# Ranking nanobody mutants against a NIPSNAP family protein

The target was a NIPSNAP family protein from Enterobacterales.

Target sequence: MSGTVREILQYQLKAGAGAAFHQIMLTQSLPLHRAAGIELKYSGISLIDEDRYCLIREFNSVEEMHASLEAFYASEAWLCGPRQQIIAAIESSHRVIIAG

Starting nanobody, numbered sequentially along the chain: QVQLQESGGGLVQAGGSLRLSCTTSFFTNNGRTLSWFRQAPGEEREFVGAIRTSGGSTYYADSVKGRFTISRDNAKNTFYLQMNSLKTEDTAVYYCAARLFGRSLRVSPTVVDYWGQGTQVTVSS

The two are predicted to dock like this:
């Protein structure tokens, strides 16, 4: 039996990219998440590293998380929207999935 | 940005074997999909196979199934394409590819986020 899960996602960004990346998240990616029904609990720059970014997303189960994220990142809205700017800024990505 | 680097290409006789490597800056063991594509002159990039970084699930194109095997070494951030029973039609530039977002093993070029530079494989008769 699976319950609510929380994805904690961190990005290391290109030096100097943090502020612009955050604006893309706020103005483009976050509205797309809302439109897809994906609950975003946090989206922000690290307080001690302007180029380290944190995203926390919540899902009703691990299975829903996989299905929702697969659909979101394959969607036309993502692919033709913020995708290119986001992937260009990311140098590495780390995630952990925990009980919500 | 995420970087991918292929190595191990070269000239090999038909029936022979070759092992390609791809080193990636990805965080390993995060449930993402890494894949191999190839491109012969005048052709579009063709999917060869993919592996999920956690659990090791794989999927292969019919043209290489049974002859090619994808594996990975999480500790080295490296994944491999073992090519056996090579045929002249396997001649191509081989690319490793990474999908930062998503875990499907059926990968089209449109969802690939990062491409390697490619390594040439030439199979002589």
């Amino acid at each position: 039996m699976s319950g609510t899960v929380r994805e904690i996602l961190q990005y290391q960004l290109k030096a100097g990219a943090g502020a612009a990346f955050h604006q893309i998240m706020l103005t483009q990616s976050l509205p797309l998440h809302r439109a897809a029904g994906i609950e975003l609990k946090y989206s922000g720059i690290s307080l001690i590293d302007e180029d380290r970014y944190c995203l926390i997303r919540e899902f009703n189960s691990v299975e829903e998380m996989h299905a929702s994220l697969e659909a979101f990142y394959a969607s036309e809205a993502w692919l033709c929207g913020p995708r290119q700017q986001i992937i260009a800024a990311i140098e590495s990505s780390h995630r952990v999935i925990i009980a919500g | 940005q995420v970087q991918l680097q292929e190595s191990g290409g070269g000239l090999v006789q038909a029936g022979g074997s070759l092992r390609l490597s791809c080193t990636t800056s990805f965080f390993t063991n995060n449930g993402r999909t890494l894949s191999w594509f190839r491109q012969a002159p005048g052709e579009e990039r063709e999917f060869v196979g993919a592996i999920r970084t956690s659990g090791g699930s794989t999927y292969y194109a019919d043209s290489v199934k049974g002859r090619f095997t994808i594996s990975r070494d999480n500790a080295k951030n490296t994944f491999y394409l073992q090519m056996n029973s090579l045929k002249t039609e396997d001649t191509a530039v081989y690319y490793c590819a990474a999908r930062l977002f998503g875990r499907s093993l059926r990968v089209s070029p449109t969802v690939v986020d990062y491409w390697g530079q490619g390594t040439q494989v030439t199979v002589s008769s």

All structures and binding outcomes described here were computed, not measured.

## R32F/R99H

The mutant R32F/R99H ranked worse than the start, which remained the running best. In CDR1, R32 had hydrogen-bonded to target S93 while lying near the like-charged target R95. In CDR3, R99 had formed a salt bridge with target E70. Neither replacement kept a steady contact, and neighbouring contacts rearranged. Histidine is shorter than arginine and mostly neutral, so the lost bridge was a plausible cost.

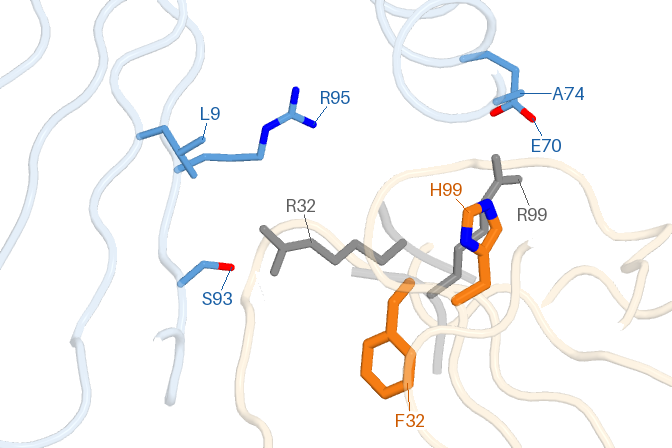
R32F/R99H near target E70, S93 and R95, with old side chains gray, new ones orange and target residues blue. Throughout, dashed lines are the polar contacts of just the one model drawn; the description keeps to bonds found in a majority of the models.

## R99K/F101L

Predicted affinity fell sharply with R99K/F101L, and the mutant could not be placed reliably on the target. F101, in CDR3, had nestled against target Y11, Y73, W78 and I86. Leucine probably filled this largely aromatic pocket less well, while lysine kept the charge facing target E70 but lacked arginine's hydrogen-bonding geometry. Either change could have been responsible.

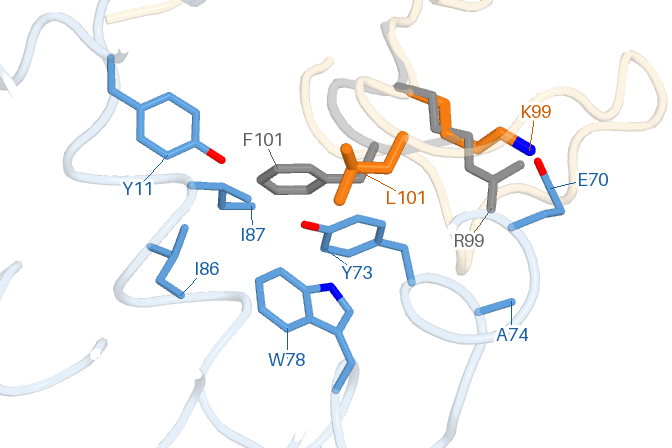
R99K/F101L laid onto the earlier pose, with target Y11, E70, Y73 and W78.

## F27L/N30T

F27L/N30T ranked about level with the start and was not kept. In CDR1, F27 had rested on target H94, and N30 had lain against target R95, making a backbone hydrogen bond. L27 made no lasting contact and T30 only grazed target R95, suggesting that the original contacts contributed little.

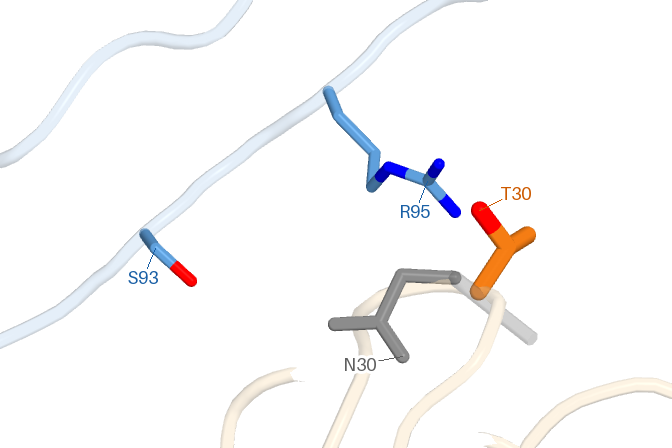
N30T beside target S93 and R95.

## F27Y/V112K

The predicted effect of F27Y/V112K was strongly negative, leaving no dependable model of the complex. Tyrosine added a hydroxyl to the ring that had touched target H94. V112, in CDR3, had hydrogen-bonded through its backbone to target R83, so lysine may have brought an unwelcome positive charge near that arginine.

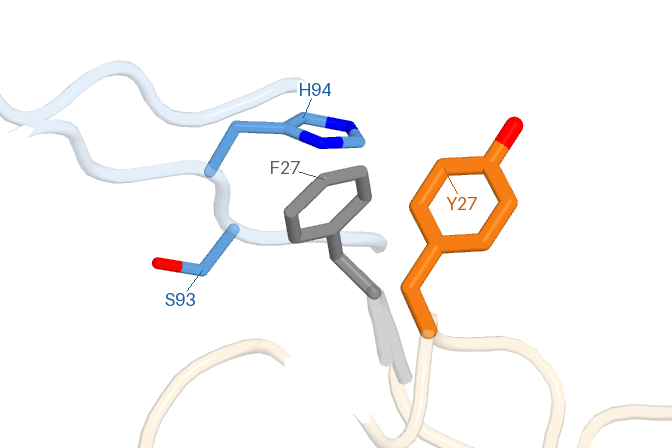
F27Y overlaid on the earlier pose, with target S93 and H94.

## T110F/V112Q

T110F/V112Q ranked far worse than the start. Both original CDR3 residues had made backbone hydrogen bonds to target R83, whereas the mutant's placement was uncertain. Such bonds depend on the loop's shape, which larger side chains may have disturbed.

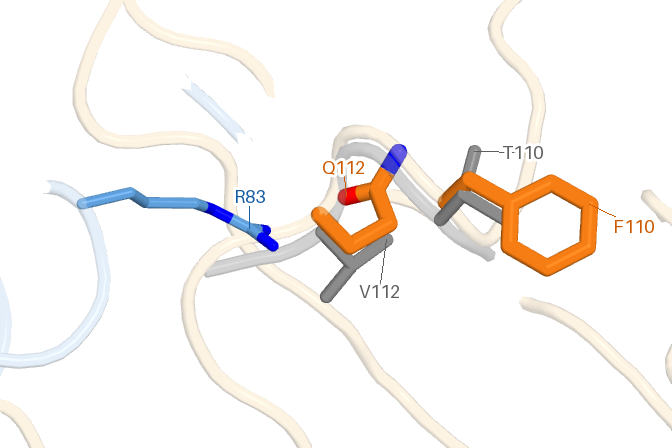
T110F/V112Q beside target R83.

## R32H/T110W

R32H/T110W was predicted to diminish binding greatly. It replaced the arginine bonded to target S93 and put a bulky indole where the backbone had met target R83. Tryptophan may have distorted CDR3, but no trustworthy structure emerged to support that reading.

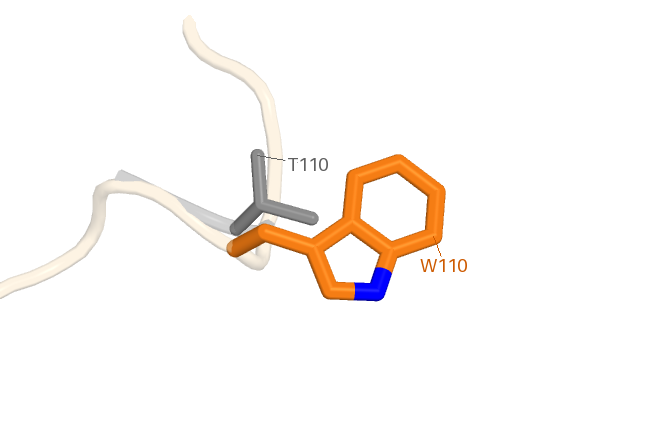
T110W laid onto the earlier pose, with no target residue close enough to draw.

## R32P/T33V

Predicted affinity rose with R32P/T33V, which became the running best. Neither new CDR1 residue touched the target steadily, nor had T33. Losing R32 sacrificed its hydrogen bond to target S93 but removed a positive charge near target R95.

Binder T28 gained hydrogen bonds to target S93, and binder N29 settled against target H94. Meanwhile, binder N30 lost its backbone bond to target R95, and binder L100 left target I90. Charge relief and a reshaped loop may both have helped, though the changes were not tested separately.

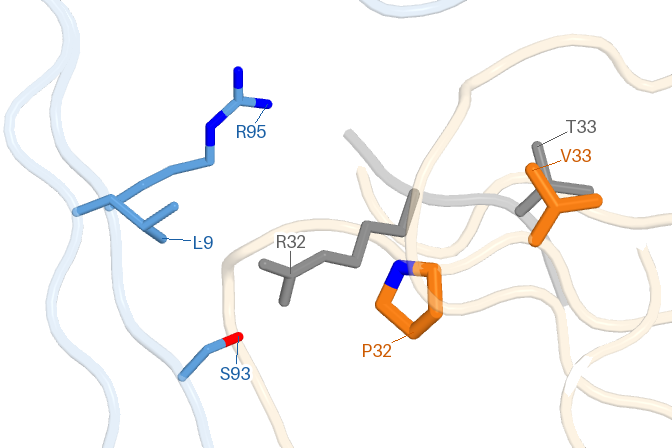
R32P/T33V near target L9, S93 and R95.

## R99Y/L100F

Added to the new running best, R99Y/L100F ranked far worse, with no clear binding orientation. Tyrosine could not reproduce the salt bridge from R99 to target E70, a likely penalty. Phenylalanine also enlarged a CDR3 residue that had no steady contact at this stage.

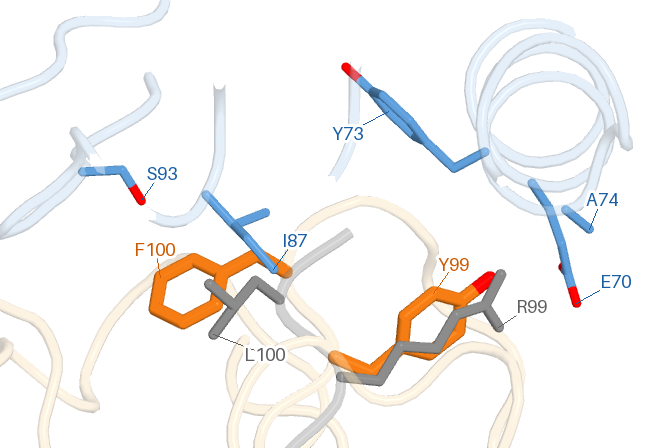
R99Y/L100F near target E70, Y73, I87 and S93.

## F26I/G102F

F26I/G102F had a large negative predicted effect. In CDR1, F26 had leaned on target E91 and S92, contacts that isoleucine did not keep. In CDR3, G102 had only brushed target E70 and Y73, whereas phenylalanine pressed against both and target A74.

Binder L100 regained target I90, but the salt bridge to target E70 disappeared, as did hydrogen bonds from binder T28 and N30 to target S93. The added packing apparently could not repay these losses.

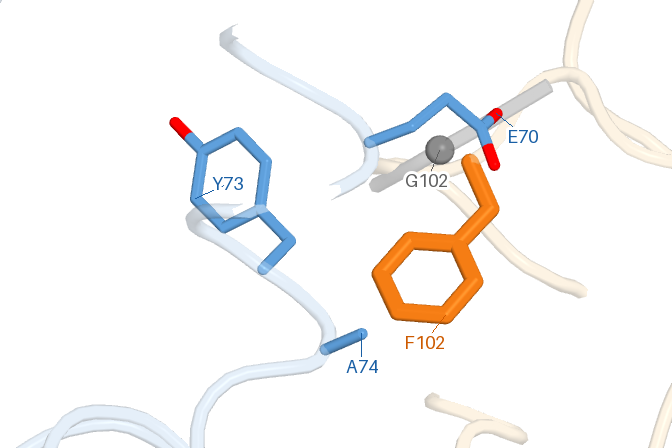
G102F beside target E70, Y73 and A74.

## S104I/V112E

With S104I/V112E, predicted affinity fell steeply and the complex was poorly defined. The backbones of S104 and V112 had bonded to target E70 and R83, respectively. Glutamate might seem a natural partner for arginine, but either replacement could have upset the CDR3 shape supporting those bonds.

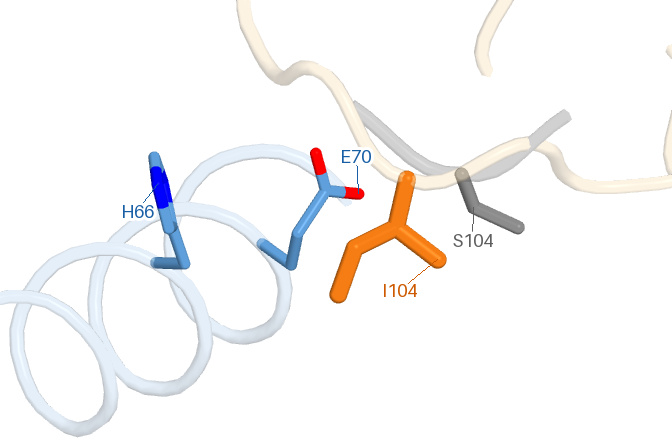
S104I beside target H66 and E70.

## F26N/F101V

F26N/F101V ranked far below the running best and yielded no reliable structure. It removed the ring lying against target E91 and S92, along with the ring now contacting target Y11, Y73, W78 and I87. Valine was probably too small for that pocket, although F26N may have contributed.

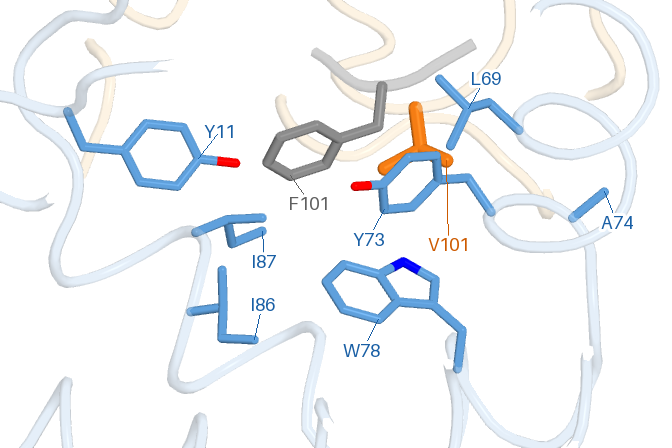
F101V superimposed on the earlier pose, with target Y11, Y73, W78 and I87.

## F101V/T110D

F101V/T110D was predicted to diminish binding severely, and its contacts could not be established. This time F26 stayed, but the pocket again lost its phenylalanine. Any attraction between the new aspartate and target R83, the backbone partner of T110, did not rescue the mutant.

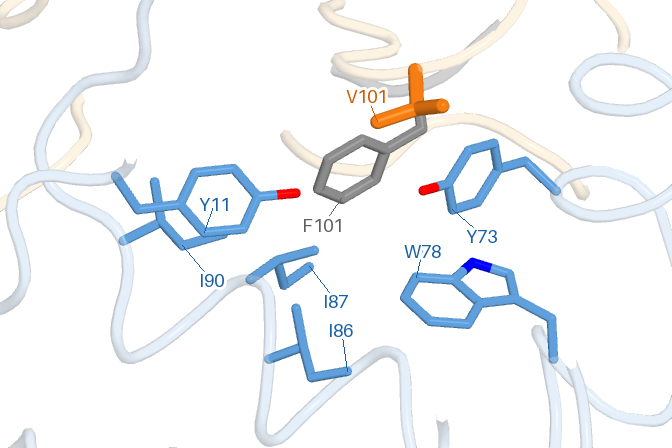
F101V laid onto the earlier pose, with target Y11, Y73, W78 and I90.

## N30S/G55D

The predicted effect of N30S/G55D was positive, and both changes joined R32P/T33V in the running best. The smaller serine kept the hydrogen bond from position 30 to target S93 while giving up contact with target R95. Position 55, in CDR2, had no steady target contact before or after. The contacts did not explain the gain.

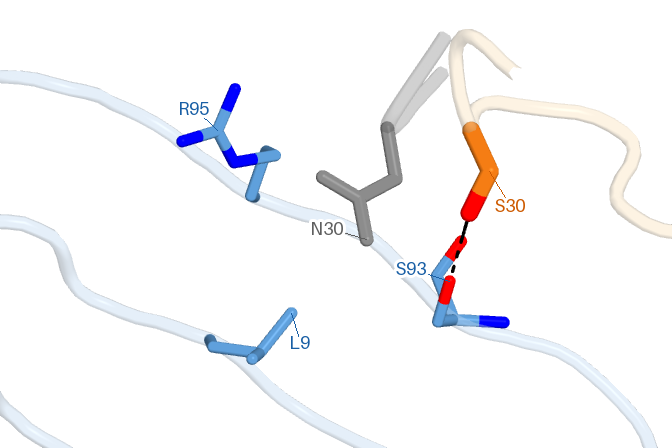
N30S near target L9, S93 and R95.

## N29F/R99S

Predicted affinity fell markedly for N29F/R99S, whose position on the target was unresolved. N29 had rested against target H94, where phenylalanine added bulk. Serine, short and uncharged, could not maintain the salt bridge to target E70, which again seemed a likely cost.

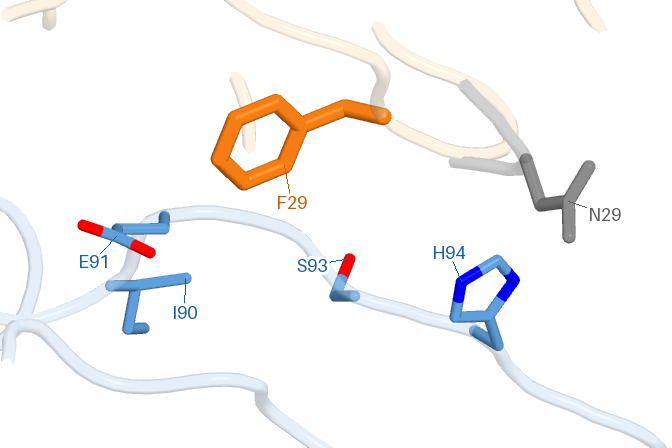
N29F overlaid on the earlier pose, with target I90, E91, S93 and H94.

## F101I/T110L

F101I/T110L ranked much worse, without a credible bound arrangement. Isoleucine preserved hydrophobicity but lacked the flat ring that had met target Y11, Y73 and W78. Leucine replaced the small polar threonine whose backbone had bonded to target R83. A poorer fit at either site was plausible.

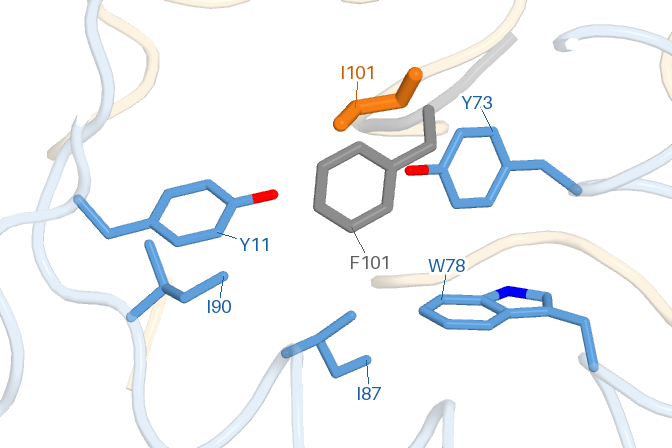
F101I superimposed on the earlier pose, with target Y11, Y73 and W78.

## S30D/G31I

S30D/G31I was predicted to boost binding greatly and became the running best. S30 had hydrogen-bonded to target S93, whereas D30 bonded to and lay against target H94, whose imidazole suits a carboxylate partner. Position 31 made no steady contact either way, though replacing glycine may have stiffened CDR1.

The nanobody also shifted, bringing its framework Q1 against target A88 and its V2 against target I90, with a hydrogen bond between the latter pair's backbones. This broader interface may explain the gain, which could not be assigned to either change alone.

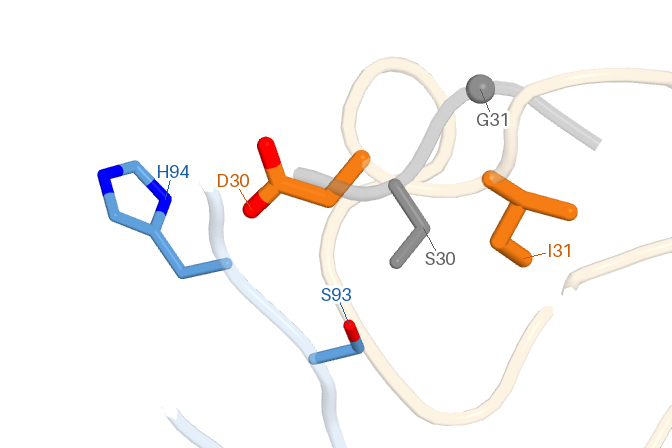
S30D/G31I beside target S93 and H94.

## The final design and the target's preferences

The overall best carried S30D/G31I/R32P/T33V/G55D. It ranked far better than the start, and its interface was predicted with confidence.

Final sequence: QVQLQESGGGLVQAGGSLRLSCTTSFFTNDIPVLSWFRQAPGEEREFVGAIRTSDGSTYYADSVKGRFTISRDNAKNTFYLQMNSLKTEDTAVYYCAARLFGRSLRVSPTVVDYWGQGTQVTVSS

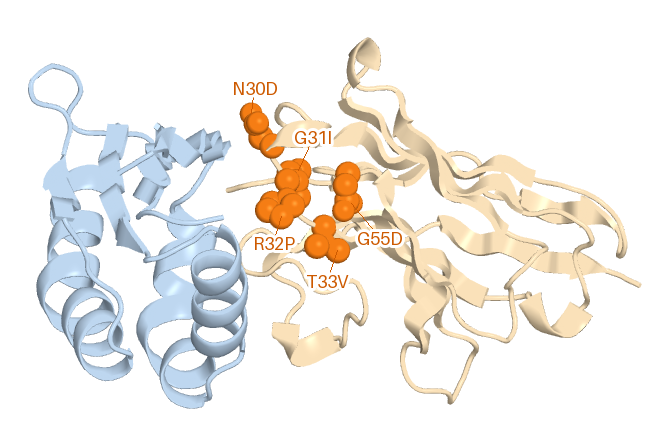
The final complex, with the target pale blue, the binder pale orange and side chains differing from the start as orange spheres.

The predictions favored keeping CDR3 intact: arginine at 99 for target E70, and phenylalanine at 101 for the pocket of target Y11, Y73, W78, I86, I87 and I90. Backbone hydrogen bonds linked binder R103 and S104 to target E70, and binder T110 through V112 to target R83. The acidic binder D113 also paired with target R83, while binder Y114 lay against target I87.

CDR1 offered more freedom. The favored combination kept F26 against target S92 and S93, offered aspartate to target H94, and had proline rather than arginine at 32, with the nanobody's N-terminus joining the interface.

The predictions argued against replacing binder R99, trading F101 for an aliphatic residue, or putting bulkier or charged side chains at 110 and 112. Because every mutant paired changes, these preferences for single positions remained inferences.